The target is the antitoxin Xre/MbcA/ParS-like toxin-binding domain-containing protein from Dyella.

Target sequence: MRFQDVGTELAQINALRDDVMERAFVSLEQRHGTLAAMLVQSLGDRQRAVRWMCRHQNAFGGRTAYELISGGEEDAVWDEIALMGDVPVAARLNSVRMAY

Starting nanobody, numbered sequentially along the chain: EVQLLESGGGEVQPGGSLRLSCAASGFTISSYFTSWYRQAPGKQREWVSVIEPAGRTNYAESVKGRFTISRDNAKNTLYLQMSSLRAEDTAVYYCARFQQYDGGGRQVSWGQGTLVTVKP

Here is the predicted structure of the unmutated complex.
């Protein structure tokens, strides 16, 4: 691979990733509209919600929210949304459980 | 100040019905996502149902077809109509209001809860 091509090829991969993420969220809006609307409100904009749904999360055992929904575990996504509001800022910044 | 006050809990036989109420003050209930959660002894709090400002609703799979969320905007009150109750529905039920993102942090406002006991 020529070094001058690296940036172009990475941009093509990122464009494909963005397309998949967008098409998945459109499907969420059609099939799970209340959840999609809640995420957009909670995260402040639609693009944050698009990315949140695709993020591998420790709260989901390393799975994405889409993997939970496909496995019939949508309720667990709603549980995490409520918990996100209850976690102190310091605990959210640390990935290690803090002793008190 | 935002306050949420649940009522309507009690004891009921299997197959019975109850209606829970959540009186809201300090905000207009129809302007926010509002929800019911429940917590059984020794278990994590779990989502039951949600109603969005536009009036769209959704339910946890375990309660679909048995529970109905609604609101009365004139009374500023959220409701949960529960029917076909089962032992596994025994829990403290909480209403919740989800704050809109404001850049500083998300908050969920909780009520104190109302106990529902489904007798064996």
């Amino acid at each position: 691979m020529r070094f001058q091509d690296v940036g172009t090829e990475l941009a093509q991969i990122n464009a494909l990733r963005d397309d998949v993420m967008e098409r998945a969220f459109v499907s969420l809006e059609q099939r799970h509209g209340t959840l999609a609307a809640m995420l957009v409100q909670s995260l402040g904009d639609r693009q944050r919600a698009v990315r949140w749904m695709c993020r591998h999360q420790n709260a989901f055992g390393g799975r994405t929210a889409y993997e939970l929904i496909s496995g019939g575990e949508e309720d667990a996504v709603w549980d995490e949304i409520a918990l996100m509001g209850d976690v102190p800022v310091a605990a959210r910044l640390n990935s290690v459980r803090m002793a008190y | 100040e935002v306050q949420l006050l649940e009522s309507g809990g009690g004891e009921v036989q299997p197959g019975g019905s109850l209606r829970l109420s959540c009186a809201a003050s300090g905000f207009t209930i129809s302007s926010y996502f509002t929800s019911w959660y429940r917590q059984a002894p020794g278990k994590q709090r779990e989502w039951v149902s949600v109603i969005e400002p536009a009036g769209r609703t959704n339910y946890a799979e375990s309660v679909k077809g048995r529970f109905t969320i609604s609101r009365d905007n004139a009374k500023n009150t959220l409701y949960l109509q529960m029917s076909s109750l089962r032992a596994e529905d025994t829990a403290v039920y909480y209403c919740a209001r989800f704050q809109q993102y404001d850049g500083g942090g998300r908050q969920v406002s909780w009520g104190q809860g109302t106990l529902v006991t489904v007798k064996p």

All structures here were computed rather than measured, so every effect on binding should be read as a prediction.

The first variant, F33Q in the binder's CDR1, scored far below the starting design. F33 had rested against A37, M38 and Q41 on a target helix, whereas the glutamine variant could not be placed reliably on the target. A flexible, polar amide was probably a poor substitute for a broad ring on this largely nonpolar patch.

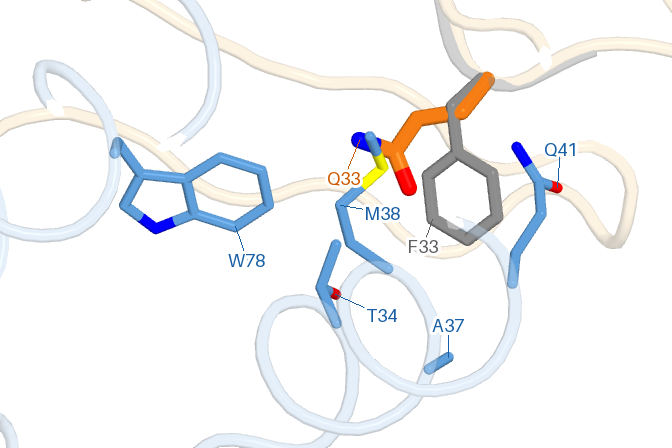
F33Q overlaid on the earlier pose near target A37, M38 and Q41, with the old side chain in gray, the new one in orange and target residues in blue. In every panel, a dashed line is a polar contact in that particular model; the text counts only contacts that most of the models share.

Y101I, in CDR3, improved predicted binding. The tyrosine had contacted target S42, L43, G44 and R48, with hydrogen bonds to R48 and the Q41 backbone, while isoleucine only grazed Q41 and S42. Elsewhere, binder Q107 gained a backbone hydrogen bond with target G85, and binder N58 replaced E52 in bonding to target T34. The smaller residue may have let the loop settle more favorably, and the variant became the best design so far.

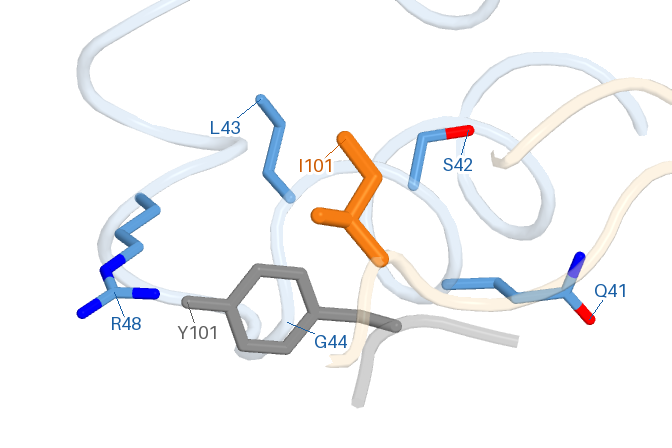
Y101I beside target Q41, S42, L43, G44 and R48.

With I101 carried forward, F33A sharply reduced predicted binding. Alanine left only a methyl group where the ring had covered target A37, M38 and Q41, and no dependable arrangement of the complex emerged. Together with F33Q, this suggested that the position needed both size and nonpolar character.

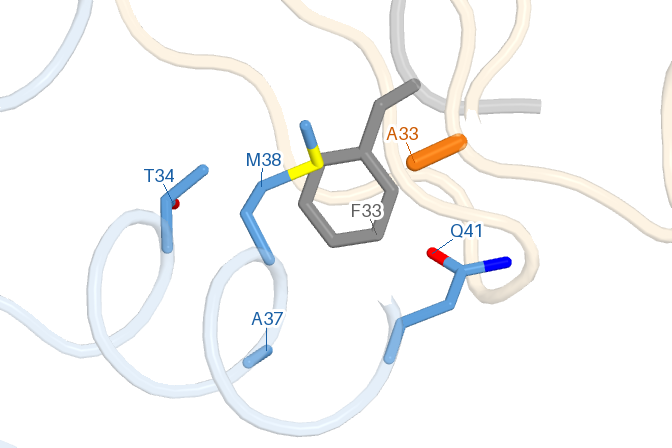
F33A with target T34, A37, M38 and Q41.

The CDR3 substitution Q99P left predicted binding essentially unchanged. Glutamine had only brushed target Q41, and proline settled against S42. Binder F98 gained contact with target W78 but lost its backbone hydrogen bond to Q41. These exchanges appeared to cancel, and Q99 stayed.

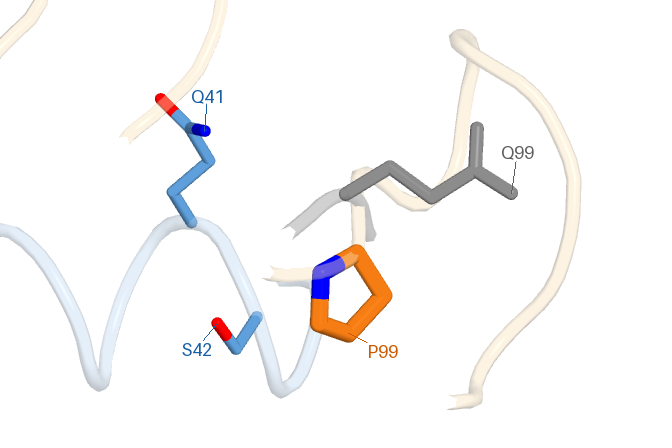
Q99P next to target Q41 and S42.

G104Y, further along CDR3, scored below the best design so far. Like glycine, tyrosine made only glancing contact with target V89, so the ring added little. Binder Q100 lost contact with target Q41, although binder Q107 gained a hydrogen bond to the target's I81 backbone. The loop may have accommodated the extra bulk poorly.

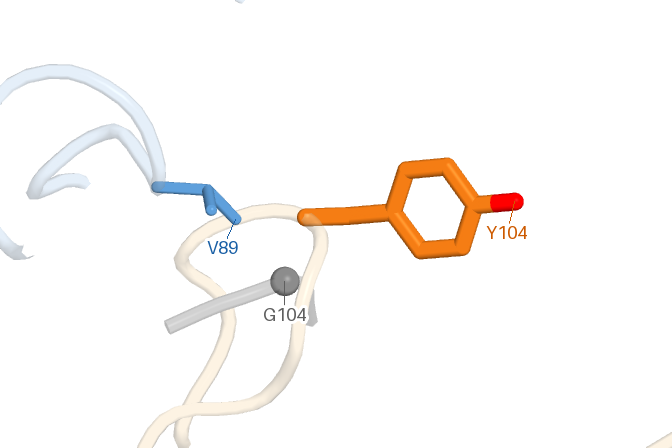
G104Y near target V89, with the old binder overlaid on the new pose.

In CDR2, N58T scored about level with the best design so far and was not kept. Asparagine had hydrogen-bonded to target T34 and E74. Threonine gave up those bonds but lay against T34 and W78, while binder E52 regained its bond to T34. For a small, polar side chain, that seemed an even trade.

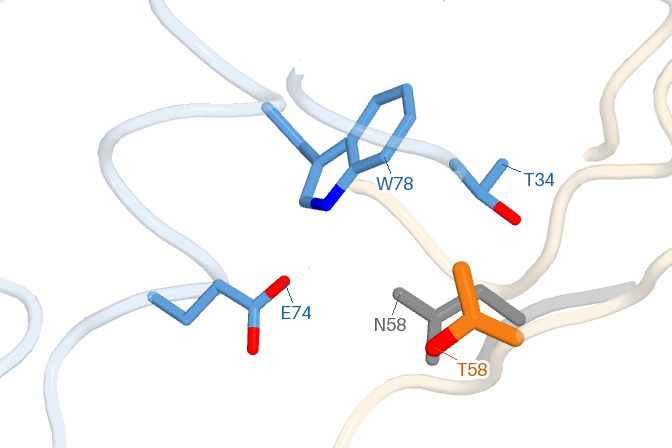
N58T among target T34, E74 and W78.

The next variant combined F33I, G103D and R106K, and predicted binding was greatly reduced. Beforehand, F33 had covered target A37, M38 and Q41, R106 had touched target P88, and G103 had lacked a consistent partner. Afterward, the binder's position was too uncertain to assign contacts. Losing the ring was a plausible cause, given the other substitutions at 33, but the effects could not be separated.

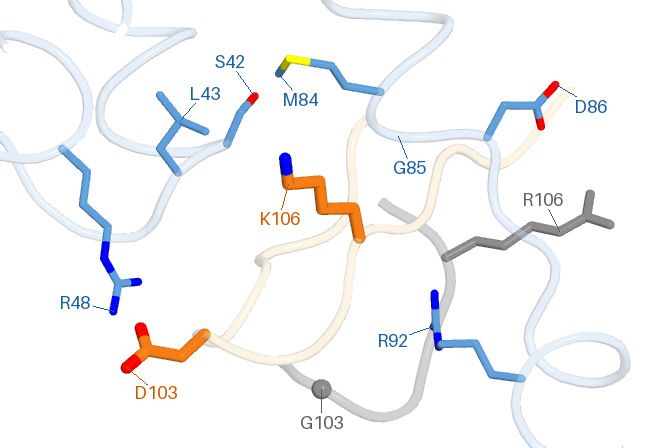
R106K and G103D overlaid on the earlier pose, with target residues including S42, R48, D86 and R92.

The modelled interface deteriorated with F98M, near the start of CDR3. Phenylalanine had reached target M38, I81 and A82 and made a backbone hydrogen bond to Q41. Methionine kept only the M38 contact. Although also hydrophobic, its slender chain apparently could not span the two helical stretches as the ring had.

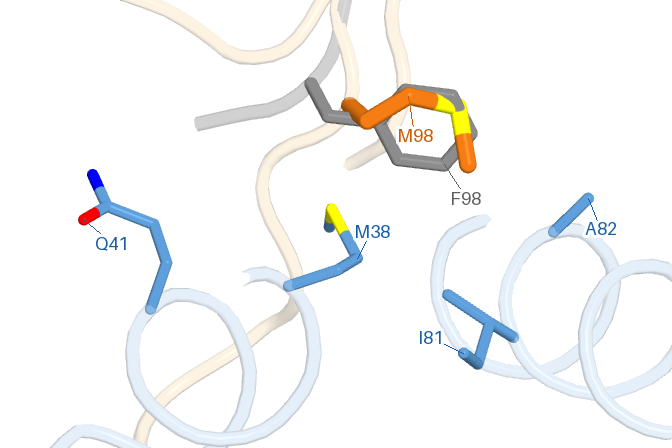
F98M with target M38, Q41, I81 and A82.

N58M scored far below the best design so far. Methionine contacted target T34 and W78 and gave up asparagine's hydrogen bonds to T34 and E74. Threonine had made much the same exchange without penalty, so the contacts did not explain the difference. Methionine's greater length or lack of a polar group may have mattered.

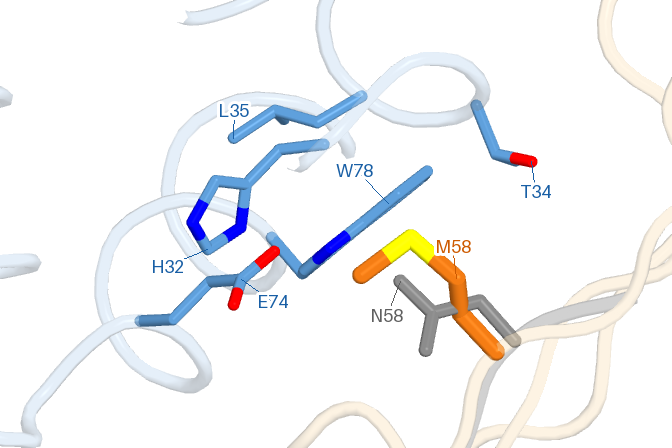
N58M near target H32, T34, L35, E74 and W78.

Predicted binding was reduced by Q100L in CDR3. Both glutamine and leucine leaned on target Q41, and no other contacts changed, leaving no clear structural explanation. Making this position more hydrophobic was not enough to help.

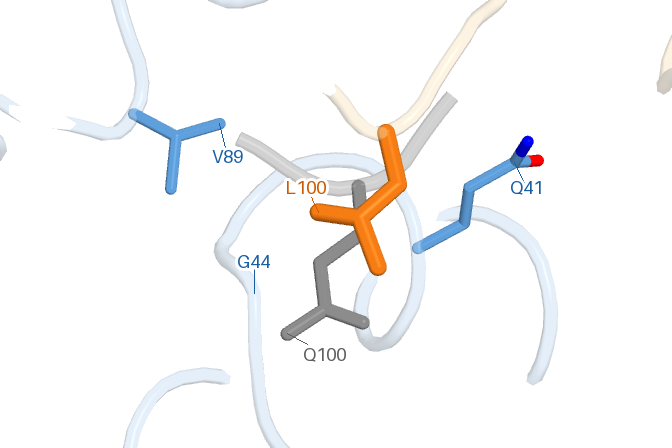
Q100L with target Q41, G44 and V89.

With R56S in CDR2, the modelled interface deteriorated. Arginine had lain along target G33 and T34 and hydrogen-bonded to the G33 backbone, whereas serine scarcely reached T34. Binder N58 also lost its hold on T34, though binder E52 gained a bond there. Serine was probably too short to take over arginine's role.

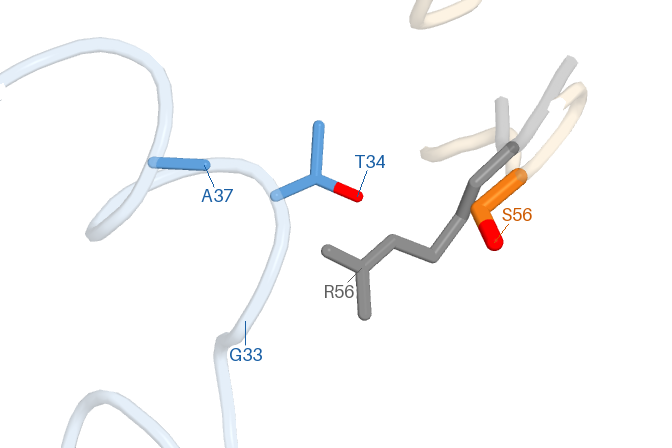
R56S beside target G33, T34 and A37.

R106K, this time alone, improved predicted binding. Arginine had contacted target P88, while lysine found no lasting partner. Elsewhere in CDR3, I101 gained a backbone hydrogen bond with target S42 and contacts with M84 and G85, as binder F98 and Q107 lost backbone bonds to target Q41 and G85, respectively. The benefit may therefore have come indirectly, through a rearranged loop. The best design so far now carried Y101I and R106K.

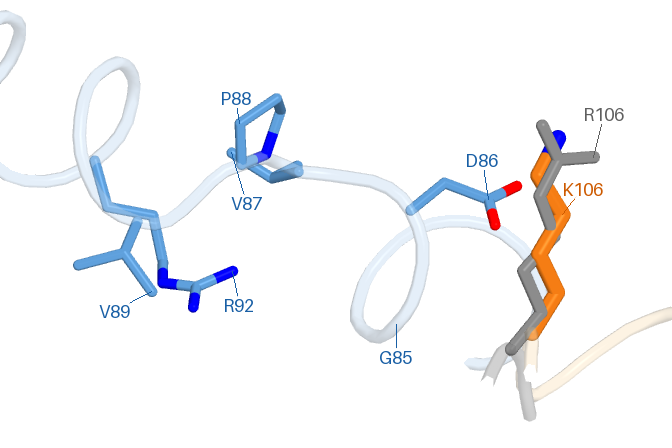
R106K alongside target G85, D86, P88 and V89.

On that background, V108W at the end of CDR3 reduced predicted binding by a wide margin. Valine had touched only target A82. Tryptophan reached M38, S42, I81, A82 and G85 and formed hydrogen bonds to the target backbone, while binder Q107 lost its bond to target S42 and CDR2 contacts shifted around target T34. The bulky ring may have disturbed its neighbors, and its own wider reach was a poor guide to the outcome.

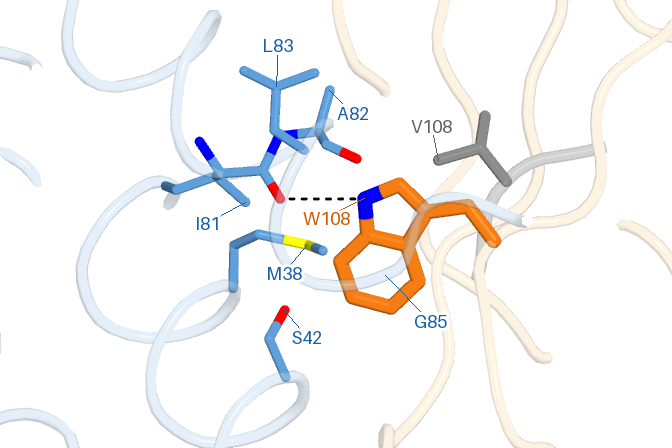
V108W among target M38, S42, I81, A82 and G85.

Predicted binding was about the same after G104S, which was not retained. Neither residue engaged the target consistently, and the only loss was binder I101's contact with target G85. The position seemed to tolerate a small side chain more readily than the tyrosine tried on the earlier background.

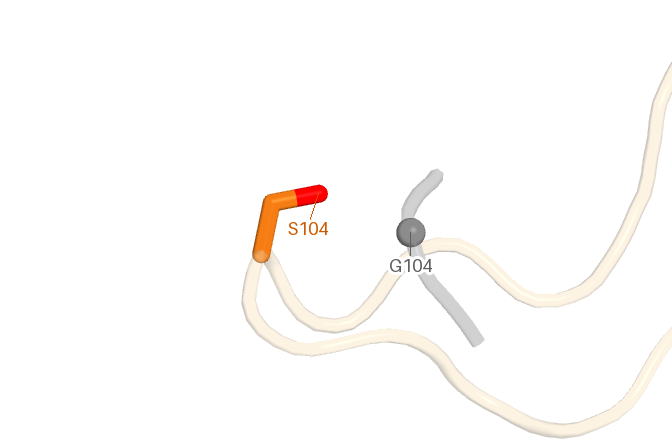
G104S, with the old binder overlaid on the new pose.

Q100P scored below the best design so far. Glutamine had been resting on target G44; proline met Q41 instead, and the binder shifted on the target. Binder I101 lost its contacts with target S42 and M84, while binder K106 moved against S42 and bonded to the I81 and M84 backbones. Proline restricts backbone geometry and may have steered this lysine-bearing loop into a less favorable shape.

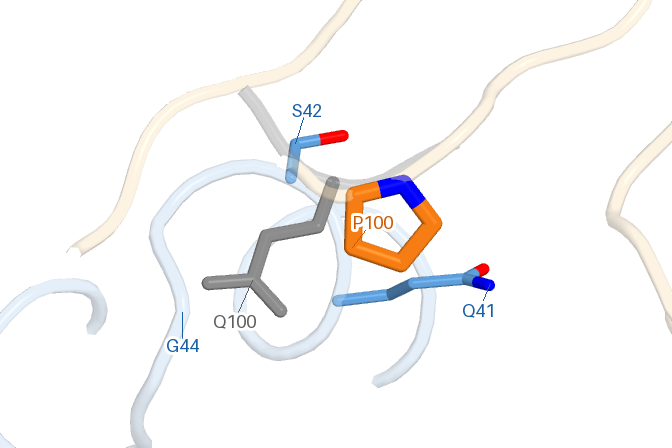
Q100P near target Q41, S42 and G44.

The CDR2 substitution V50Y caused a large drop in predicted binding. Valine had sat against target W78, and with tyrosine the model gave no trustworthy placement of the binder. There was probably room beside the target's tryptophan for a compact hydrophobic group but not for another large ring.

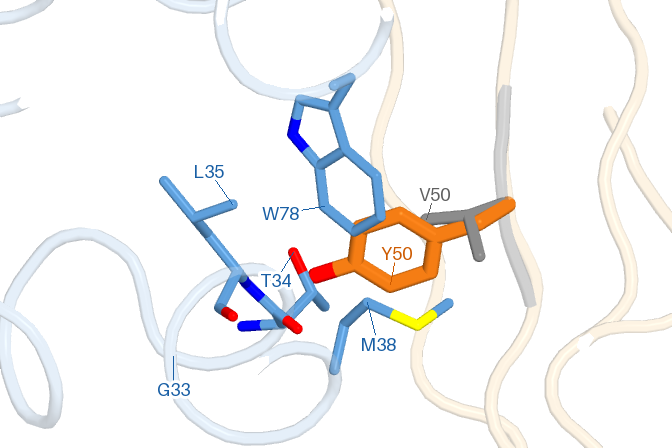
V50Y overlaid on the earlier pose, with target residues including T34, M38 and W78.

E52D, Q100P and K106R were then made together, and the variant scored above the best design so far, replacing it. In CDR2, the shorter D52 only skimmed target T34, where glutamate had made fuller contact. P100 met target Q41 in place of G44. Unlike the unengaged lysine, R106 lay against target D86 and P88 and hydrogen-bonded to the D86 backbone.

Binder F98 and G104 also gained backbone bonds to target Q41 and V89, respectively, while binder R56 and N58 lost their hydrogen bonds to target G33 and T34. Since Q100P alone had reduced predicted binding, its companions apparently either offset or changed its effect.

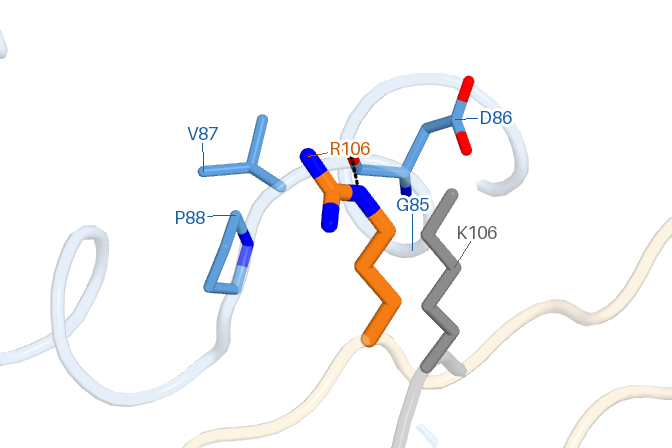
K106R with target G85, D86, V87 and P88.

Repeating R106K, now with D52 and P100 in place, strongly reduced predicted binding. Lysine left target D86 and P88 for S42, I81 and the M84 backbone, much as in the lone Q100P variant. Binder F98 lost contact with target I81 and A82, and binder I101 with target L43. The same substitution had helped earlier, so the preference for arginine depended on context, plausibly the loop shape set by P100.

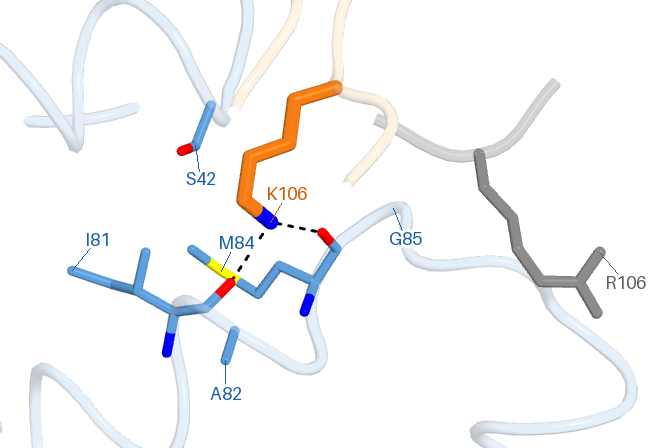
R106K near target S42, I81 and M84, with the old binder overlaid on the new pose.

A variant carrying Y59P, F98L and R106K scored far below the best design so far. Y59, in CDR2, had only lightly touched target D75, but F98 had bridged target M38, I81 and A82, and R106 had held target D86 and P88. The new complex was too uncertain to interpret. R106K alone had already been very costly here, so the roles of the other substitutions remained unresolved.

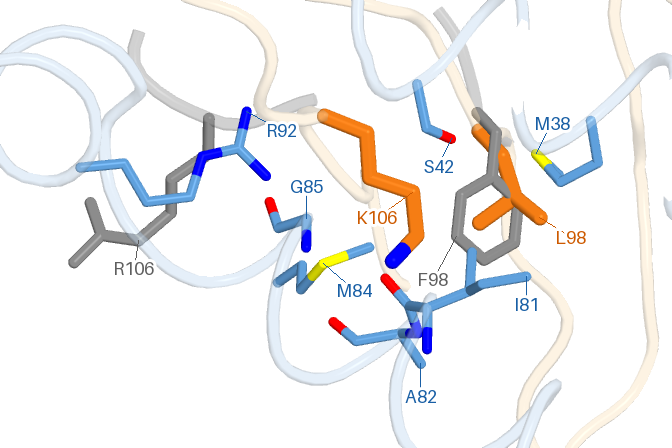
R106K and F98L overlaid on the earlier pose, with target residues including M38, S42, I81 and A82.

The best design overall carried E52D, Q100P and Y101I, with the original arginine at 106. It scored far above the starting design, and its interface was predicted with moderate confidence.

Final sequence: EVQLLESGGGEVQPGGSLRLSCAASGFTISSYFTSWYRQAPGKQREWVSVIDPAGRTNYAESVKGRFTISRDNAKNTLYLQMSSLRAEDTAVYYCARFQPIDGGGRQVSWGQGTLVTVKP

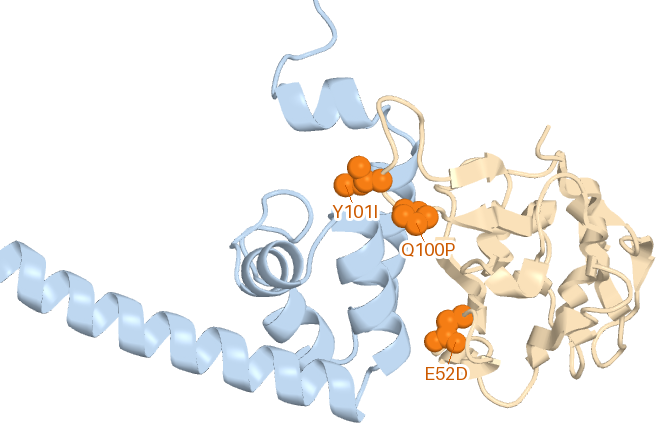
The final complex, with the target in pale blue, the binder in pale orange and side chains that differ from the start as orange spheres.

Against this target, the predictions favored aromatic rings on the helical surface: binder F33 over target A37, M38 and Q41, and binder F98 across target M38, I81 and A82. Target W78 suited a compact neighbor at binder position 50. Framework residues Y37, W47 and W110 also contacted the target around W78 and A82, and binder R45 formed a salt bridge with target D86, though none was varied. In CDR2, position 58 did best with a small polar residue, asparagine or threonine, and position 56 with arginine rather than serine.

In CDR3, the predictions favored isoleucine over tyrosine at 101 and, alongside D52 and P100, an arginine at 106 reaching target D86 and P88. This loop also relied on its backbone, with G104 and G105 bonding to target V89, and Q107 and V108 to target G85. The changes to avoid were removing the ring at 33 or 98, adding large aromatics at 50, 104 or 108, placing methionine at 58 or leucine at 100, and pairing P100 with lysine at 106.